# Designing a minibinder for a Zoogloea Roadblock/LC7 protein

A tyrosine sits on a strand of our target, a Roadblock/LC7 domain-containing protein from Zoogloea, offering a broad aromatic ring to any partner. Nearby runs a helix rich in nonpolar side chains. What should a binder put against this surface?

Target sequence: MKPIDLCIGIAVREGGYEVATLEAGGAPASYGFPPSALGQAVLKVFLAGQERHLRLAVSGDAAMGCALSLGGGGDRDVYIVARRVADQAAELARYASRAP

Our starting design is a 93-residue minibinder with three helices: SDDQDRFVDPFVDAIFRVHRRRKRREGREVDEAEERAVKRVIRRLFKKYLEVFREYREVEREEREGGDEREVERKKRRLERKGFRIYRKIMRQ

In silico complex, binder last:
């Protein structure tokens, strides 16, 4: 049984990170972060500030590097998703909510 | 501006939780008035960060429309430094 998880989708793009969060029964909320080290730093703090178990799905050309950078902290499940399966942050958040 | 506040609150809450966790590790009790003041400062600083990000996107648009490469890079570097100054102020609260 998965109690209360926070599901997060990250689409890695040329112009930055599209990020979506999804709570059970809710609608996805989306945010954008720039591709620079500053955008990564803010995103890492945002993730570190979450109190729930995170389910994190990442897609895009640099998804492996992004997942390694963001996935190493705390109580998290990380999924690398092929772009053709899900390439929008909201789709990735839903993928994370259903993944084993 | 009301739409901007909708985007700000989740980040401010997350940042504040990181700060509260740090204070708890240090054994400090949290004064409610101090918390409100810190949260207001973090919110103000994060809104300034969002302005830097908006300016960054404008520079990216200039690049796509054929802007001078050296000028675009100088603007990007300046905005990144400004953003990092704001980020450090947020984290030092």
């Amino acid at each position: 049984m998965k109690p209360i998880d926070l599901c997060i989708g990250i689409a890695v793009r040329e112009g930055g990170y599209e990020v979506a969060t999804l709570e059970a029964g809710g609608a996805p909320a989306s945010y954008g972060f720039p591709p620079s080290a500053l955008g990564q730093a803010v995103l890492k703090v945002f993730l570190a500030g979450q109190e729930r178990h995170l389910r994190l799905a990442v897609s895009g050309d640099a998804a492996m590097g992004c997942a390694l950078s963001l996935g190493g902290g705390g109580d998290r499940d990380v999924y690398i998703v092929a772009r053709r399966v899900a390439d929008q942050a909201a789709e990735l958040a839903r993928y994370a909510s259903r993944a084993p | 501006s009301d739409d901007q506040d909708r985007f700000v609150d989740p980040f401010v809450d997350a940042i504040f939780r990181v700060h509260r966790r740090r204070k708890r590790r240090e054994g400090r009790e949290v004064d409610e008035a101090e918390e409100r003041a810190v949260k207001r400062v973090i919110r103000r600083l994060f809104k300034k960060y969002l302005e830097v990000f908006r300016e960054y996107r404008e520079v990216e648009r200039e690049e796509r429309e054929g802007g001078d490469e050296r000028e675009v890079e100088r603007k990007k570097r300046r905005l990144e430094r400004k953003g990092f100054r704001i980020y450090r102020k947020i984290m030092r609260q």

Every complex here is a computed model, so both the structures and the binding outcomes are predictions rather than measurements.

At the start, binder helix 1 reaches from that tyrosine, target Y31, to target F46 and G49. Helices 2 and 3 lie against the target's stretch from F33 to V45. Mutations are always in the binder, and each variant is built from and compared with the working design, the best so far.

## P10->M

Does P10->M in helix 1 improve binding, or is it a liability?

Result: It improves predicted binding, and M10 enters the working design. The proline rests on target Y31, whereas methionine reaches target T21 and F46. Its flexible, nonpolar chain may suit that patch, and removing a proline may also steady the helix.

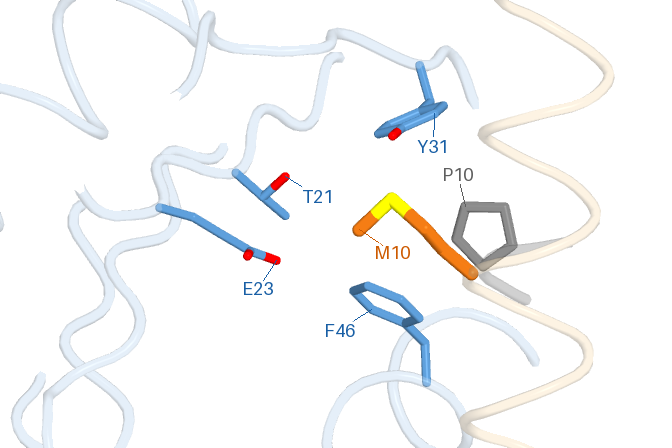
P10->M is shown with the old side chain in gray, the new one in orange, and target T21, E23, Y31 and F46 in blue. Throughout, dashed lines are the polar contacts of just the one model drawn; the text counts only contacts that most of the models share.

## R57->F and Y87->F

How would you describe the impact of R57->F with Y87->F?

Result: Positive, the models suggest, and both are kept. In helix 2, R57 only grazes target G32, while F57 lies against G32, F33 and P34. In helix 3, F87 retains the tyrosine's contacts with target A41 and V45 and adds V42. Binder Y56 also gains target S36, and binder E80 gains target L38. Less polar side chains plausibly suit this surface, but we cannot credit either mutation alone.

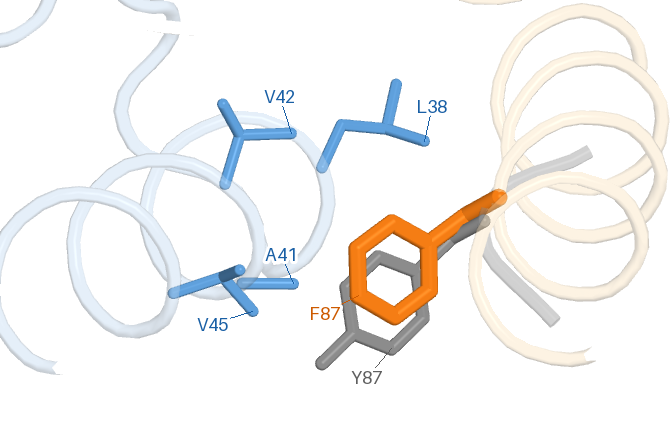
Y87->F is shown with target L38, A41, V42 and V45.

## M10->N and M91->F

What are M10->N and M91->F likely to do to binding?

Result: Diminish it sharply, by prediction, so neither stays. The short, polar asparagine only brushes target T21, E23 and F46, giving up methionine's packing. In helix 3, F91 meets target V45 as M91 does. Binder F46 loses target V42, and binder E80 loses target L38. Poorer packing at position 10 is a reasonable suspect, though the new ring may contribute.

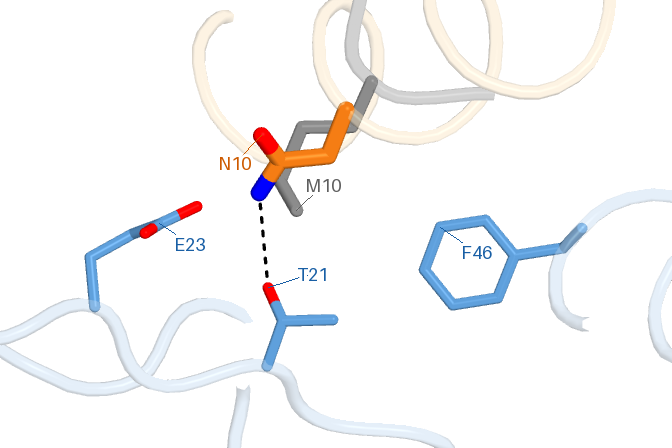
M10->N is shown with target T21, E23 and F46.

## Y49->W

Is Y49->W in helix 2 an improvement or a liability?

Result: It's a predicted liability, and Y49 stays. Both rings lie against target L38 and V42, but only tyrosine hydrogen-bonds to the L38 backbone, which may explain the difference. Binder Y56 and E80 also lose their contacts with target S36 and L38, respectively, although binder R17 gains packing against target G49.

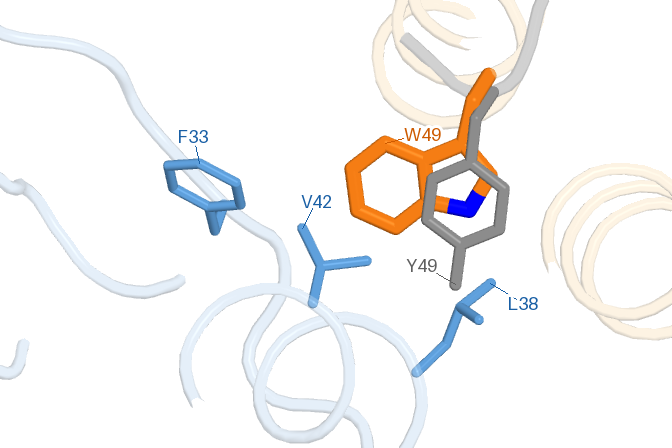
Y49->W is shown with target F33, L38 and V42.

## F7->Q and G83->W

What impact would you expect from F7->Q with G83->W?

Result: Strongly negative in the models, and both are dropped. F7 in helix 1 spans target V19, T21, A29 and Y31, while glutamine retains only Y31. W83 in helix 3 meets target P34 and L38, where glycine hardly makes contact, but binder Y49 loses its packing and hydrogen bond with L38. Either uncovering the strands or crowding Y49 could be responsible.

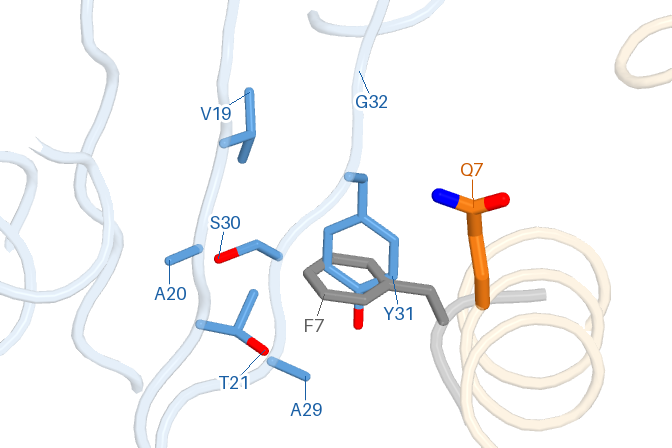
F7->Q is shown with target residues including V19, T21, A29 and Y31.

## R21->L and E80->L

What are R21->L and E80->L likely to do?

Result: They greatly diminish predicted binding, so the working design stands. R21 in helix 1 hydrogen-bonds to the backbone of target A48. Leucine's side chain cannot do that and finds no lasting contact. In helix 3, E80 rests against target L38, while L80 only skims S36 and L38. Binder I15 loses target V45, and a new salt bridge from binder R20 to target E51 evidently does not compensate.

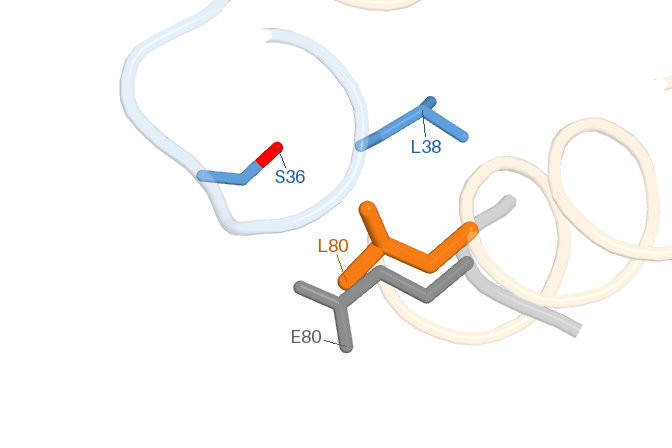
E80->L is shown with target S36 and L38.

## D3->F and E80->V

Do D3->F and E80->V help binding, or hinder it?

Result: They are predicted to hinder it, and neither is kept. D3 in helix 1 lightly touches target P28 and A29, and phenylalanine there finds no stable partner. V80 gives up target L38 and merely grazes S36, which binder Y56 loses. The pair seems to add nonpolar surface without burying it.

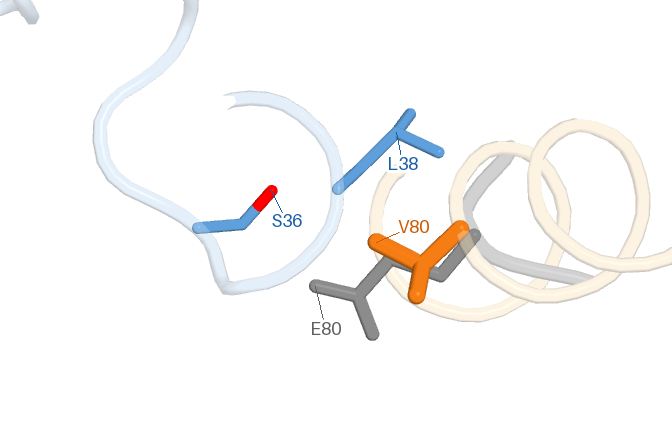
E80->V is shown with target S36 and L38.

## F53->W

How would you describe the impact of F53->W in helix 2?

Result: Negligible, as computed, so the working design keeps F53. Both rings contact target F33, P34 and L38. Tryptophan trades target G39 for Y31 and V42, while binder Y56 loses target S36. The gains and losses may simply cancel.

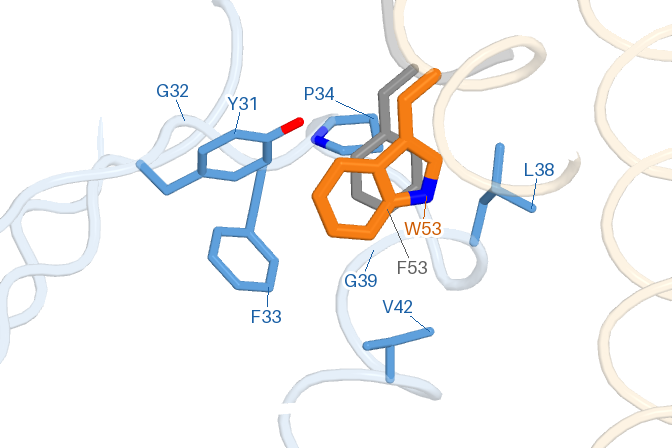
F53->W is shown with target residues including Y31, F33, P34, L38 and V42.

## F11->I

What's F11->I in helix 1 likely to do to binding?

Result: Likely nothing, according to the models, and it is not adopted here. Isoleucine preserves the contacts with target V42 and F46 but loses F33. A smaller nonpolar side chain appears sufficient.

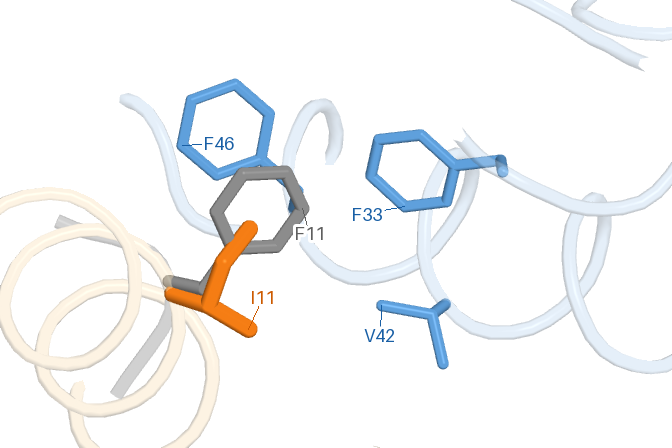
F11->I is shown with target F33, V42 and F46.

## F7->A

Does F7->A improve binding, or is it a liability?

Result: It's a liability for predicted binding, and F7 stays. Alanine touches target Y31 but leaves V19, T21 and A29, and binder F87 loses target V42. This variant isolates position 7, suggesting that a broad ring across the target's strands matters in itself.

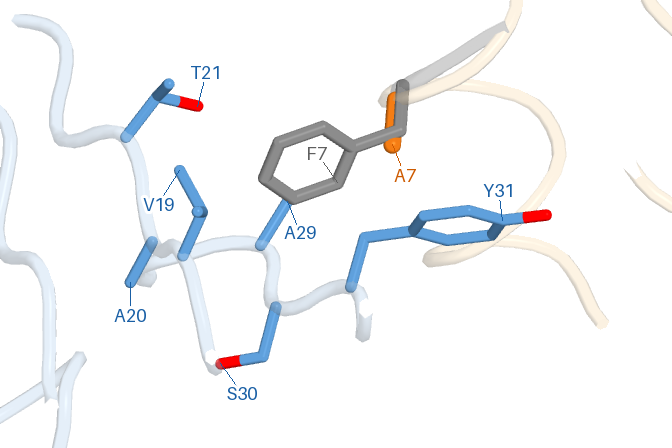
F7->A is shown with target residues including V19, T21, A29 and Y31.

## F46->Y

What is the impact of F46->Y in the binder's helix 2?

Result: Most likely negligible, going by the prediction, and the working design is unchanged. Either ring leans on target V42, so the hydroxyl seems tolerated. A salt bridge again forms between binder R20 and target E51 without evident benefit.

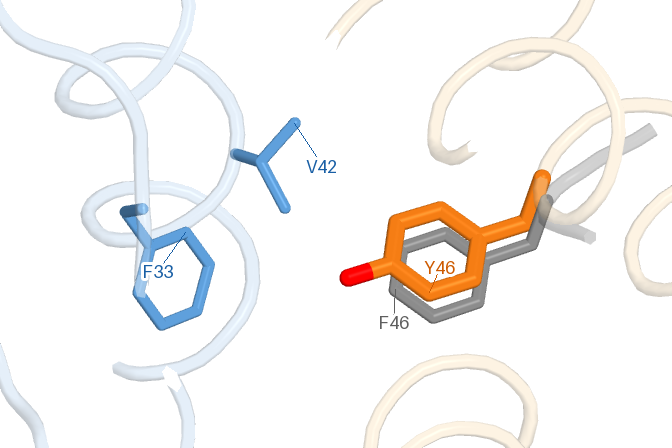
Binder F46->Y is shown with target F33 and V42.

## A14->Q and F87->M

What are A14->Q and F87->M likely to do together?

Result: Diminish binding severely, the models predict, and both are discarded. In the working design, A14 in helix 1 sits against target F46 and G49, and binder F87 covers target A41, V42 and V45. The variant cannot be placed reliably on the target, so there are no new contacts to explain the loss.

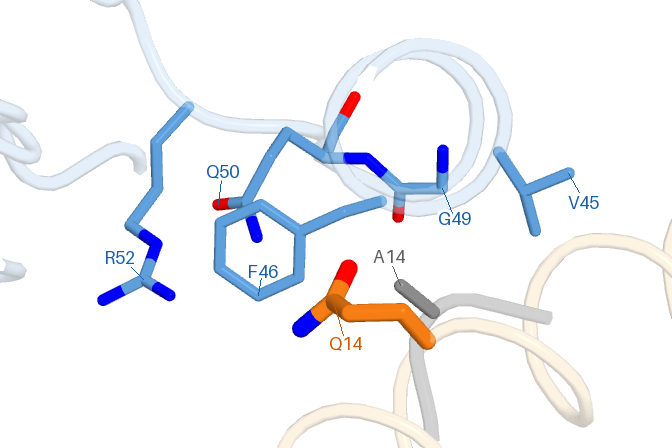
A14->Q is shown with target V45, F46, G49, Q50 and R52.

## A14->Q

Taken alone, does A14->Q help or hurt?

Result: It hurts predicted binding badly, and A14 stays. Glutamine keeps target F46 and hydrogen-bonds to Q50, but loses G49. Binder R17 also loses its hydrogen bond to the target's G49 backbone and its contact with E51. Alanine probably allows a close approach that a longer side chain prevents. This mutation could account for the previous result, leaving the effect of F87->M unknown.

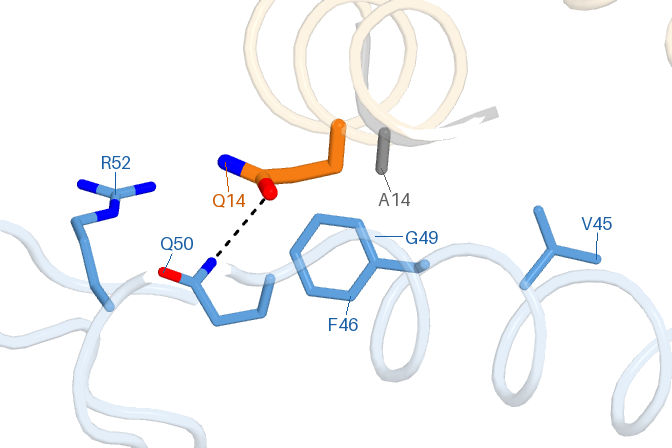
A14->Q alone is shown with target V45, F46, G49, Q50 and R52.

## F57->D and E80->D

How would you describe the impact of F57->D with E80->D?

Result: Negative, by prediction, so neither is retained. D57 abandons the ring's contacts with target G32, F33 and P34, and D80 leaves target L38, only brushing S36. Binder Y49 loses its hydrogen bond, and binder I15 and F46 lose packing, although binder F53 and F87 gain some. Short, charged aspartates probably cover this surface poorly, but their separate effects are unresolved.

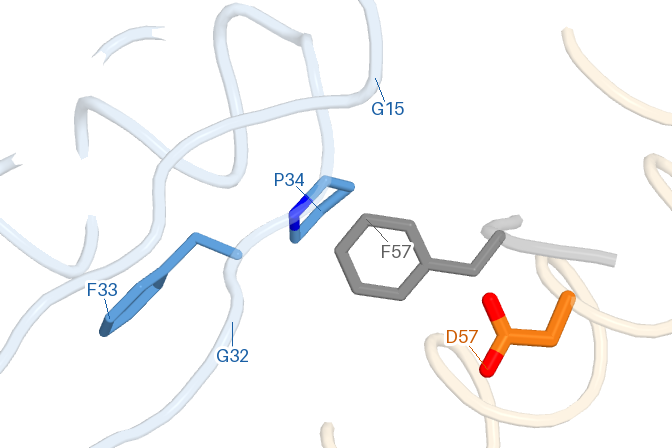
F57->D is shown with target G15, G32, F33 and P34.

## F53->W and F84->M

What's F53->W likely to do when joined by F84->M?

Result: The pair is predicted to enhance binding, and both enter the working design. W53 retains target F33, P34 and L38, trades G39 for V42, and now hydrogen-bonds to the L38 backbone. In helix 3, F84 scarcely reaches target L38, whereas M84 settles against A37. Binder M10, R17 and V52 gain packing, while binder Y56 loses target S36. Since F53->W alone is neutral, methionine may help directly or let the tryptophan's ring NH find its partner.

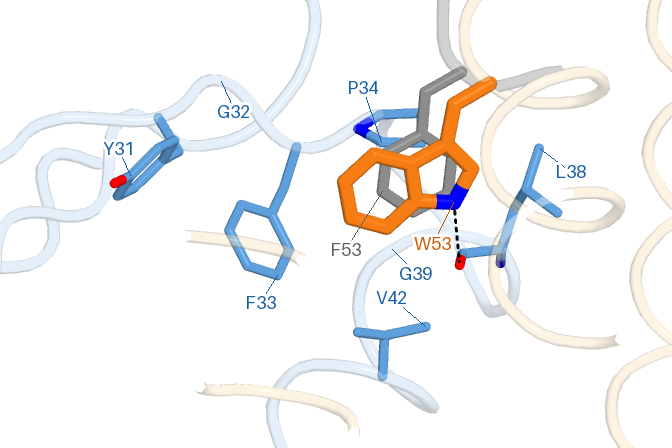
F53->W is shown with target residues including F33, P34, L38, G39 and V42.

## F11->I alongside W53 and M84

In this new setting, does F11->I improve binding, or is it a liability?

Result: It improves computed binding, and I11 is carried forward. F11 here contacts target V42, V45 and F46, while isoleucine contacts F33 and F46. Binder V18 picks up target V45, and binder Y56 loses target P34. Perhaps the smaller side chain fits better beside the bulkier W53, which would explain why the same mutation is neutral with F53.

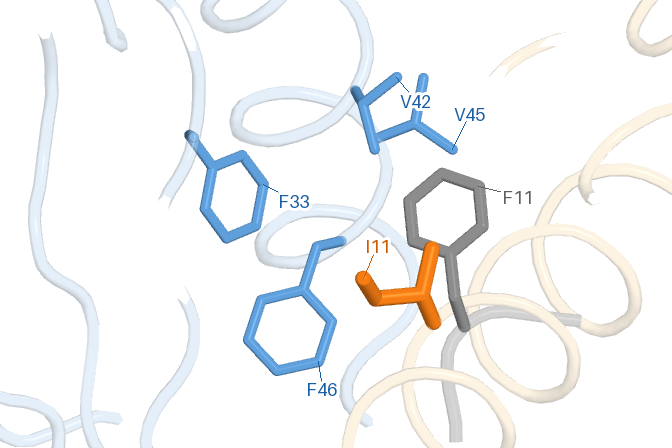
F11->I is shown with target F33, V42, V45 and F46.

## W53->F

What impact would you expect from the reversal W53->F?

Result: A negative one, the models indicate, so W53 stays. Phenylalanine keeps target Y31, F33 and P34 and trades V42 for L38, but cannot donate the hydrogen bond to the L38 backbone. Binder E80 loses target L38, though binder M10 and Y56 gain packing. The hydrogen bond is a plausible explanation, since tryptophan shows no advantage in the earlier variant that lacks it.

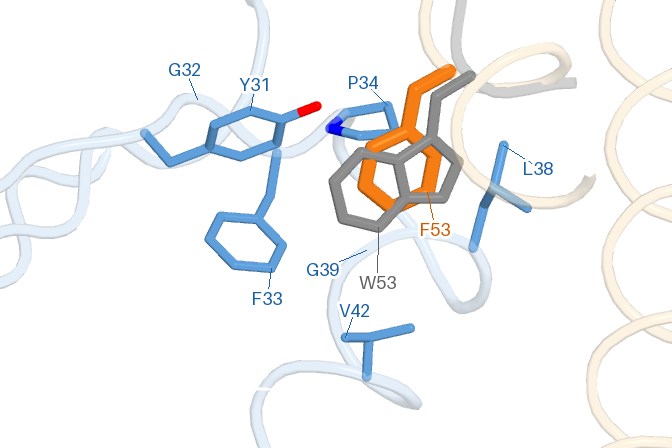
W53->F is shown with target residues including Y31, F33, P34, L38 and V42.

## M10->Y and M91->I

What are M10->Y and M91->I likely to do to binding?

Result: Greatly diminish it, as modelled, and neither is kept. In the working design, M10 now only grazes target T21, A29 and F46, while M91 rests on target V45. The variant yields no trustworthy arrangement of the complex, so contacts cannot tell us why it suffers or which mutation matters.

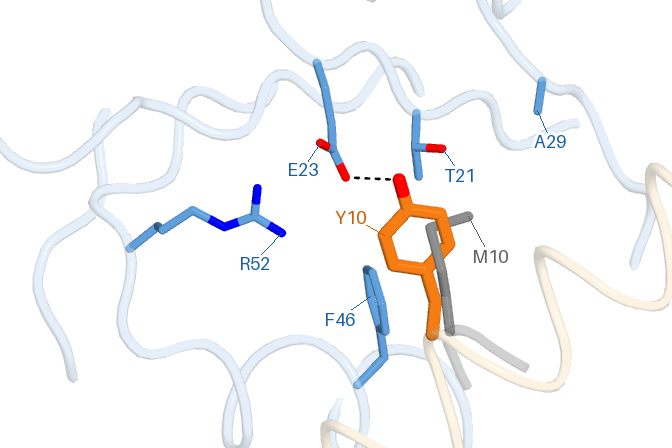
M10->Y is shown with target T21, E23, A29, F46 and R52.

## What does this target want from a binder?

The best design overall carries P10->M, F11->I, F53->W, R57->F, F84->M and Y87->F. It is predicted to bind far better than the starting design, and its interface is modelled with confidence.

Final sequence: SDDQDRFVDMIVDAIFRVHRRRKRREGREVDEAEERAVKRVIRRLFKKYLEVWREYFEVEREEREGGDEREVERKKRRLERKGMRIFRKIMRQ

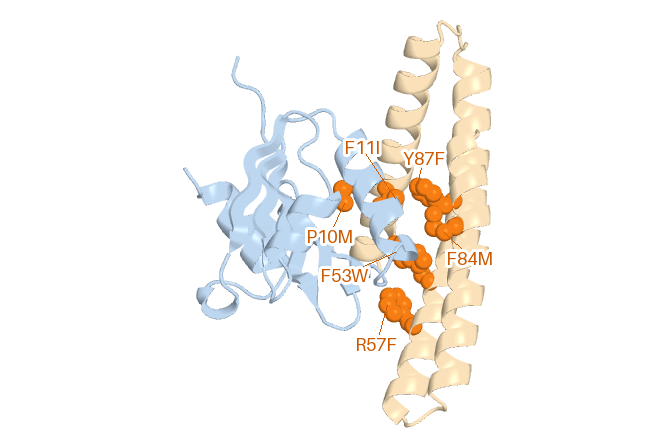
The final complex has the target in pale blue and the binder in pale orange, with side chains that differ from the start as orange spheres.

On binder helix 1, the predictions favor a broad ring at position 7 across the strands around target Y31, and a small alanine at 14 against target F46 and G49. They prefer methionine at 10, although its final contacts are light, and isoleucine at 11 once W53 and M84 are present.

On helices 2 and 3, they favor nonpolar cover: binder F57 on target P34, binder M84 on target A37, and binder F87 on target A41, V42 and V45. Each arrives in a paired mutation, so its individual worth is uncertain.

The favored polar contacts go mostly to the target's backbone. Binder Y49 and W53 hydrogen-bond to target L38, while binder R17 and R21 reach target G49 and A48, respectively. Binder E80 lies against target L38 and hydrogen-bonds to S36. Every variant replacing E80 or binder M91 fares worse, though always with a second mutation present.

The predictions argue against shrinking position 7, enlarging position 14, giving up those backbone hydrogen bonds, or adding nonpolar side chains that find no partner. They also favor retesting a neutral mutation once its surroundings change.